# Reading a minibinder's interface with a Chryseobacterium DUF3060 domain-containing protein

Target sequence: MKSIKTAAIFGILLLGTGTAFAQSRKTESTKGVEQTDGKVIEVEGVGHKLNYTLNGGIVQVSGGDNTVTVKGSAKKISVSGTGNKVYIDKVDNVTIEGGSNTVYYRTSGTKSGKPNSSLTGVGNKVVKQ

Starting 84-residue binder: STSELEGLSPEQRALVERFYEKFHPTFRKASKYAQQGEEALKAFFELMEELARKNGVPDYVYNKVGRFLYEILLRILRRRLARQ

The site on the target combines strands bearing Glu42, Glu44 and Glu97, glycine-rich loops, and a hydrophobic helical stretch near the N-terminus. All structures and outcomes here are computed, not measured.

Each candidate is made from, and compared with, the template, meaning the best design so far. Mutations are always in the binder.

## 1. p.Thr2Asn + p.Leu47Arg

Loop residue Thr2 grazes target Leu119, while Leu47 in helix 2 has no steady partner. How would these mutations change engagement with the target?

They strengthen predicted engagement, and this candidate becomes the template. The pose shifts, and Asn2 hydrogen-bonds to the backbone of target Gly121. An amide suits exposed glycine backbone, though Arg47, also without a steady partner, may contribute indirectly.

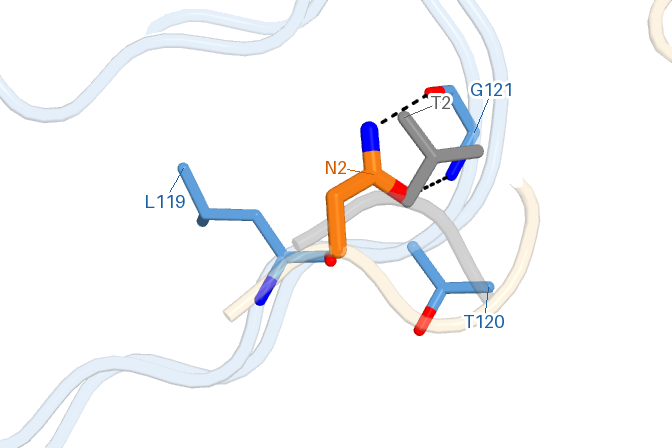
p.Thr2Asn, with the old side chain gray, the new one orange, and target Leu119, Thr120 and Gly121 blue. Dashes in these pictures mark polar contacts in a single prediction; some don't hold up in repeat predictions, and the text doesn't count them.

## 2. p.Phe27Leu + p.Phe68Met

Phe27 in helix 1 brushes target Thr82, and Phe68 in helix 3 rests on target Gly98, Thr120 and Gly121. Is binding impaired by replacing both?

Yes, predicted binding is severely impaired. In a shifted pose, Leu27 still brushes the same threonine, but Met68 keeps only target Gly121. A flat ring probably covers these loops better than a flexible chain, although neither mutation is tested alone.

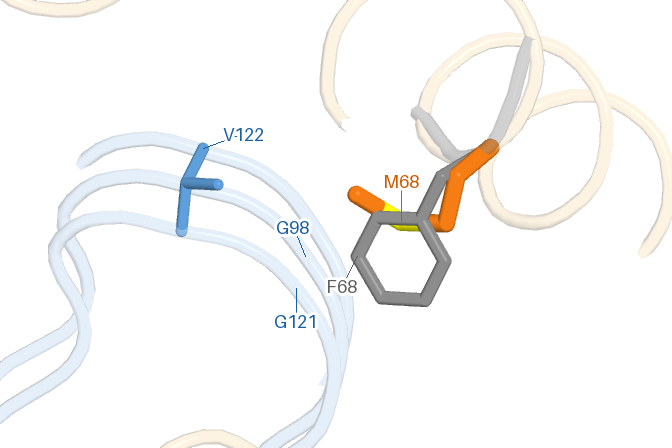
p.Phe68Met beside target Gly98, Gly121 and Val122.

## 3. p.Asn2Pro + p.Arg28His

Asn2 bonds to the backbone of target Gly121. Arg28 in helix 1 forms a salt bridge with target Asp65 and lies against target Gly83. Which way does affinity move?

Downward; predicted affinity drops sharply, and no reliable pose emerges. Proline lacks the side-chain amide, and histidine is shorter than arginine and mostly neutral, so either could forfeit a polar contact.

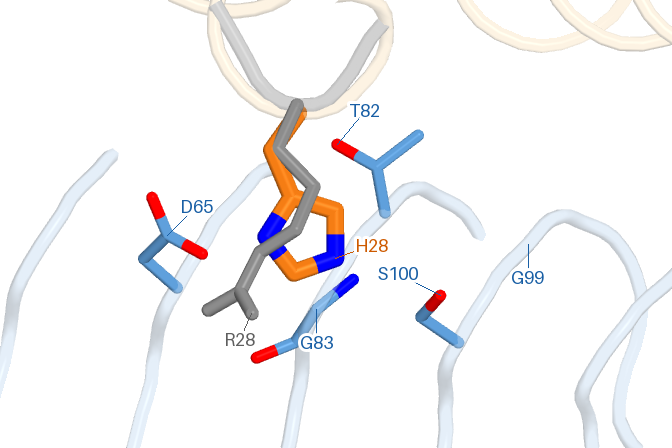
p.Arg28His, overlaid on the template's pose, near target Asp65, Thr82 and Gly83.

## 4. p.Leu5Pro + p.Tyr20Ile

Loop residue Leu5 skims target Gly121. Tyr20 in helix 1 presses against target Gly99 and Val122 and hydrogen-bonds to the backbone and side chain of target Ser100. True or false: this candidate would outperform the template?

False; it is predicted to underperform badly. The binder sits differently, with Pro5 lacking steady contact and Ile20 merely leaning on target Ser100. Losing tyrosine's hydroxyl is a plausible cause, and proline may also distort the loop.

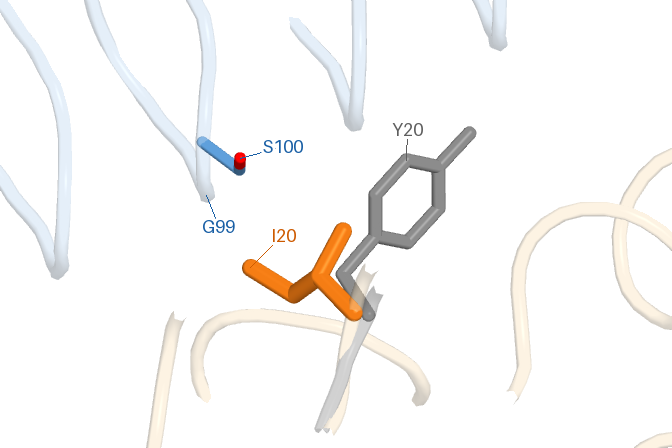
p.Tyr20Ile beside target Gly99 and Ser100.

## 5. p.His24Tyr + p.Ile76Ser

His24 in helix 1 just reaches target Ser100, while Ile76 in helix 3 covers target Ser62 and Ser80. Is this pair expected to increase affinity?

No; a large decrease is expected. In a shifted pose, Tyr24 meets target Ser100 and Ser76 hydrogen-bonds to the backbone of target Gly63, while binder Arg28 leaves target Gly83. The new contacts apparently cannot replace isoleucine's packing against the strands.

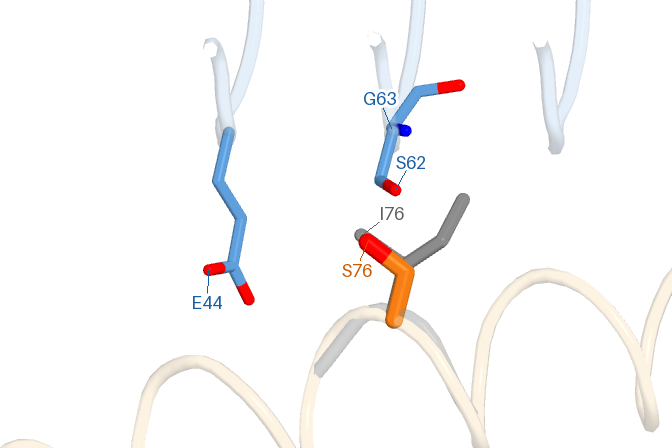
p.Ile76Ser beside target Glu44, Ser62 and Gly63.

## 6. p.Tyr20Lys + p.Arg28Tyr

Tyr20 hydrogen-bonds to target Ser100, and Arg28 pairs with target Asp65. How would these mutations change engagement?

They greatly weaken predicted engagement, leaving no trustworthy pose. Helix 1 retains a ring and a positive charge, but in exchanged places, which suggests that each must face its own partner.

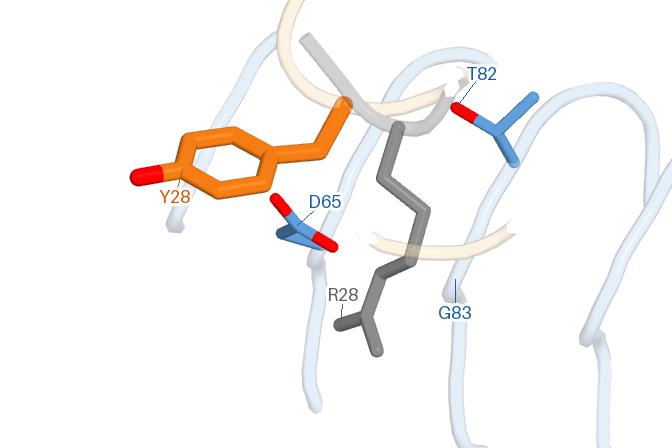
p.Arg28Tyr, overlaid on the template's pose, near target Asp65, Thr82 and Gly83.

## 7. p.Gln35Asp + p.Arg80Glu

Gln35 in helix 1 touches target Val46, and Arg80 in helix 3 lies against target Glu44. Is binding impaired by making both acidic?

Yes, heavily, according to the prediction, which cannot place the binder with confidence. Repulsion is a reasonable guess, since this region of the target already carries Glu42, Glu44 and Asp65.

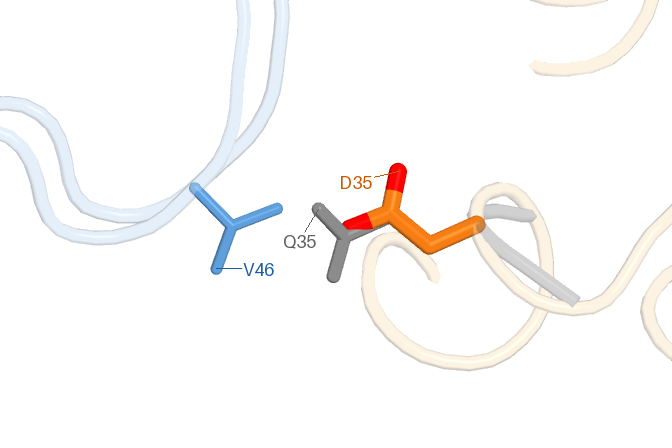
p.Gln35Asp, overlaid on the template's pose, near target Val46.

## 8. p.Lys32Leu + p.Leu73Glu

Lys32 in helix 1 rests on target Val46, and Leu73 in helix 3 grazes target Gly81. In which direction does affinity shift?

Upward; predicted affinity rises, and this becomes the template. As the pose adjusts, Leu32 keeps the valine contact and Glu73 hydrogen-bonds to target Thr82. Leucine suits a nonpolar partner and glutamate suits a hydroxyl, so either or both may help.

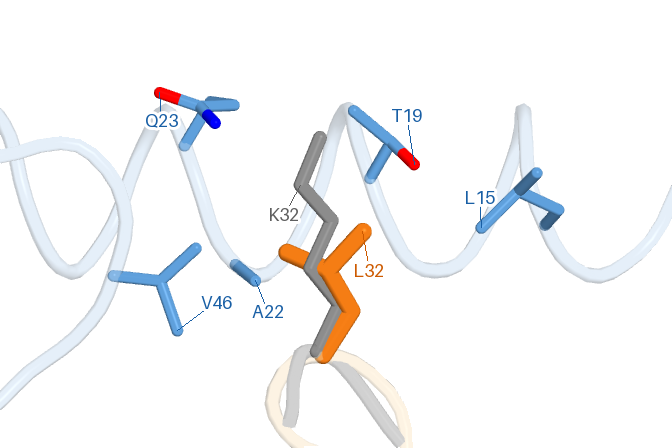
p.Lys32Leu among target Leu15, Thr19, Ala22, Gln23 and Val46.

## 9. p.Lys54Ser + p.Arg75His

Lys54 in helix 2 has no lasting target contact, whereas Arg75 in helix 3 forms a salt bridge with target Glu97. True or false: this candidate would beat the template?

False; it is predicted to fall far short. Neither new residue holds the target, and the shifted pose loses binder Asn2's hydrogen bond and Phe68's contact with target Gly98. The broken salt bridge is the likeliest cause.

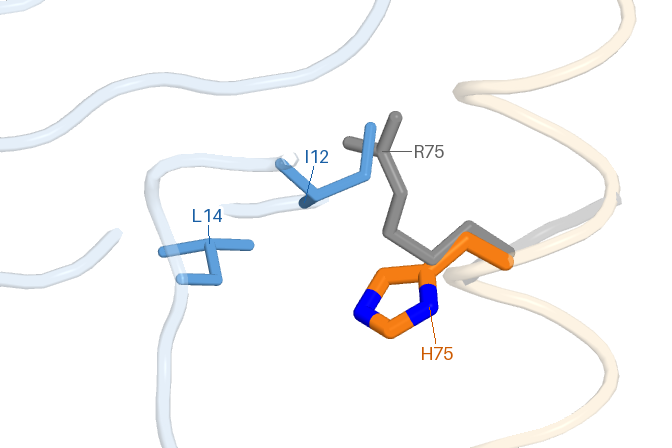
p.Arg75His shown with target Ile12 and Leu14.

## 10. p.Glu4Leu + p.Tyr20Ile

Loop residue Glu4 sits against target Gly121, while Tyr20 engages target Gly99, Ser100 and Val122. Should these mutations increase affinity?

No; a decrease is expected. The pose shifts and Leu4 keeps the glycine contact, but Ile20 retains only target Val122. Isoleucine's side chain cannot hydrogen-bond, which again seems costly.

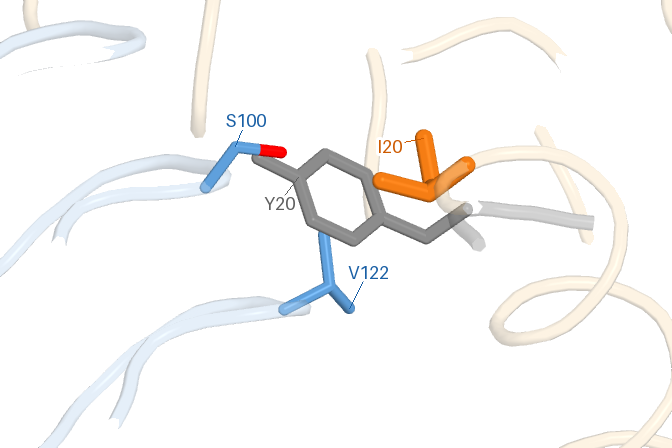
p.Tyr20Ile beside target Ser100 and Val122.

## 11. p.Glu4Gln + p.Tyr33Phe + p.Arg47Ala

Glu4 touches target Gly121, Tyr33 in helix 1 brushes target Leu14, and Arg47 has no steady partner. How would this trio change engagement?

It strengthens modelled engagement, and all three mutations enter the template. In a shifted pose, Gln4 still touches target Gly121, while Phe33 and Ala47 make no lasting contact. Removing a negative charge might suit an acidic site, but the contacts do not explain the gain.

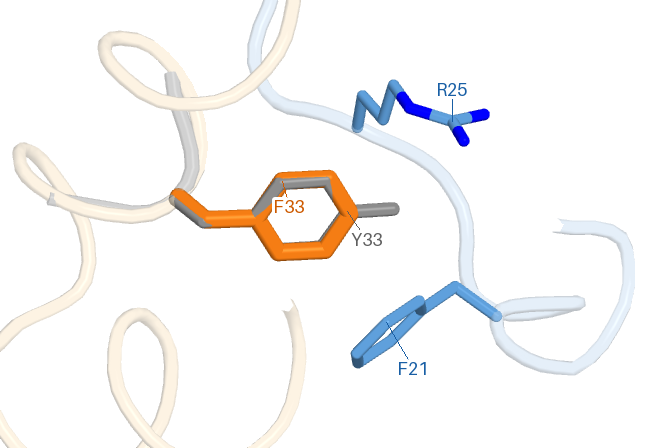
p.Tyr33Phe shown with target Phe21 and Arg25.

## 12. p.Ser3Phe + p.Met48Gln + p.Ile76Ser

Loop residue Ser3 skims target Leu119 and Thr120, Met48 in helix 2 lacks a steady partner, and Ile76 covers target Ser62 and Ser80. Is binding impaired?

Yes, predicted binding suffers greatly. Phe3 finds no stable contact, Gln48 only grazes target Thr17, and Ser76 scarcely reaches target Ser62. Binder Asn2 also loses its hold as the pose shifts. Serine again looks too small at position 76, though the disturbed loop may share the blame.

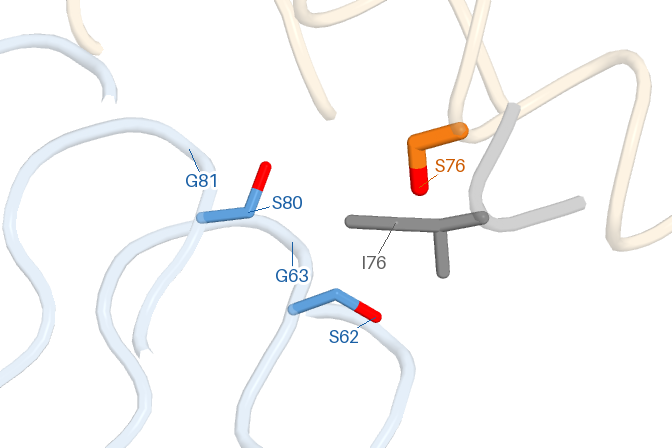
p.Ile76Ser beside target Ser62, Gly63, Ser80 and Gly81.

## 13. p.Tyr20Ile + p.Ser31Val

Tyr20 hydrogen-bonds to target Ser100, and Ser31, also in helix 1, to the backbone of target Gly64. Can you predict which way affinity goes?

Downward; computed affinity drops steeply. In the shifted pose, Ile20 touches target Val122 and Val31 touches target Val46 and Gly64. Both hydroxyls are gone, and nonpolar contact appears a poor substitute for their hydrogen bonds.

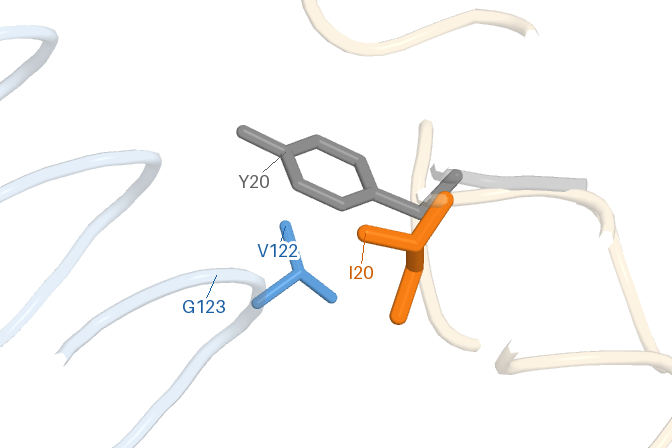
p.Tyr20Ile beside target Val122 and Gly123.

## 14. p.Ser31Asp + p.Leu69Phe

Ser31 bonds to the backbone of target Gly64, and Leu69 in helix 3 rests on target Gly98. True or false: this candidate would bind better than the template?

False; it is predicted to bind far worse. Asp31 meets target Gly63 and Gly64 without the hydrogen bond, and Phe69 spreads over target Gly98 and Gly99. The pose shifts, detaching binder Asn2 and Gln4. Added charge or bulk may prevent a close fit against these loops.

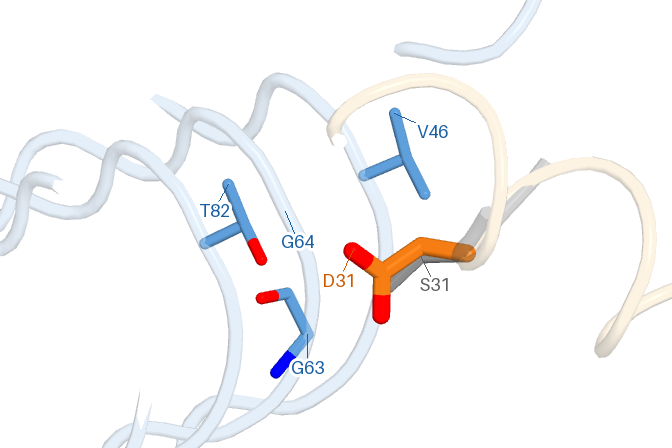
p.Ser31Asp beside target Val46, Gly63, Gly64 and Thr82.

## 15. p.Val16Tyr + p.Lys29Trp + p.Arg83Lys

In helix 1, Val16 brushes target Val122 and Lys29 has no steady partner. Arg83 in helix 3 forms salt bridges with target Glu42 and Glu44. Is an increase in affinity expected?

No; a large decrease is expected. Yet Tyr16 lies against target Val122, Trp29 reaches target Gly16 and Phe21, and Lys83 keeps the salt bridges. The larger rings may push the binder out of position: its Asn2 changes partners and its Tyr20 leaves target Gly99.

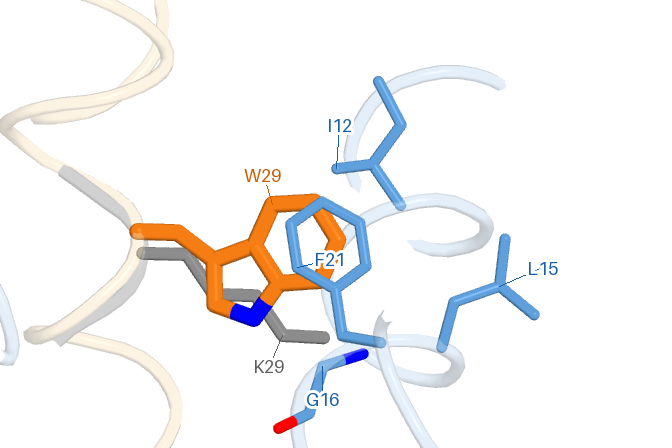
p.Lys29Trp among target Ile12, Leu15, Gly16 and Phe21.

## 16. p.Phe23His + p.Ala43Ile

Phe23 in helix 1 presses against target Leu13, while Ala43 in helix 2 makes no lasting contact. How would these mutations change engagement?

They weaken predicted engagement drastically. Neither new residue holds the target, and the shifted pose separates binder Asn2 from target Thr120 and binder Phe68 from target Gly98. Polar histidine probably suits the target's leucine poorly, though Ile43 could also disturb the binder's own packing.

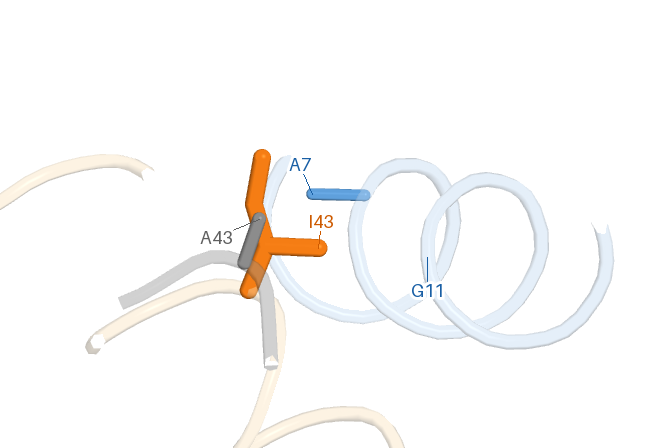
p.Ala43Ile shown with target Ala7 and Gly11.

## What this target wants from a binder

The best design is candidate 11: SNSQLEGLSPEQRALVERFYEKFHPTFRKASLFAQQGEEALKAFFEAMEELARKNGVPDYVYNKVGRFLYEIELRILRRRLARQ

It carries p.Thr2Asn + p.Glu4Gln + p.Lys32Leu + p.Tyr33Phe + p.Leu47Ala + p.Leu73Glu and ranks far above the start, with a confidently predicted interface.

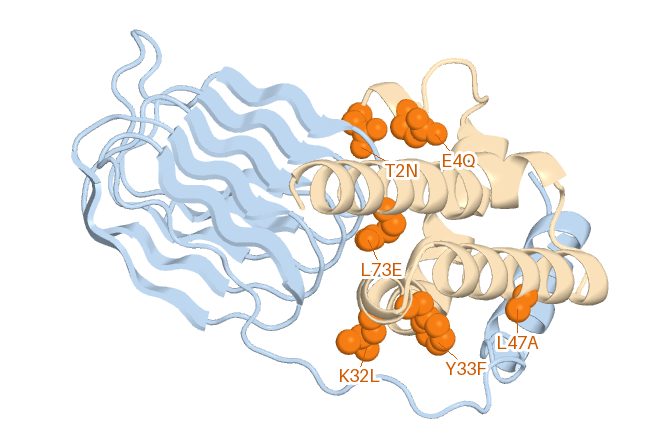
The final complex, with the target pale blue, the binder pale orange, and side chains that differ from the start as orange spheres.

Because mutations come in groups, each position's role is an inference. The predictions favor hydrogen-bonding side chains facing the target's loops: binder Asn2 for target Gly121, Tyr20 for target Ser100, and Ser31 for target Gly64. They favor arginines opposite the acids: binder Arg28 for target Asp65, Arg75 for target Glu97, Arg80 for target Glu44, and Arg83 for target Glu42 and Glu44.

For packing, they favor rings at binder Phe68, over the target's glycines, and Phe23, against target Leu13. Aliphatic side chains fit at binder Leu32, Leu69 and Ile76.

The predictions disfavor removing the hydroxyls at binder positions 20 and 31, replacing the arginines at 28 and 75, shrinking Ile76 to serine, and placing acids at 35 and 80. They also caution against added bulk that gains new contacts while displacing existing ones.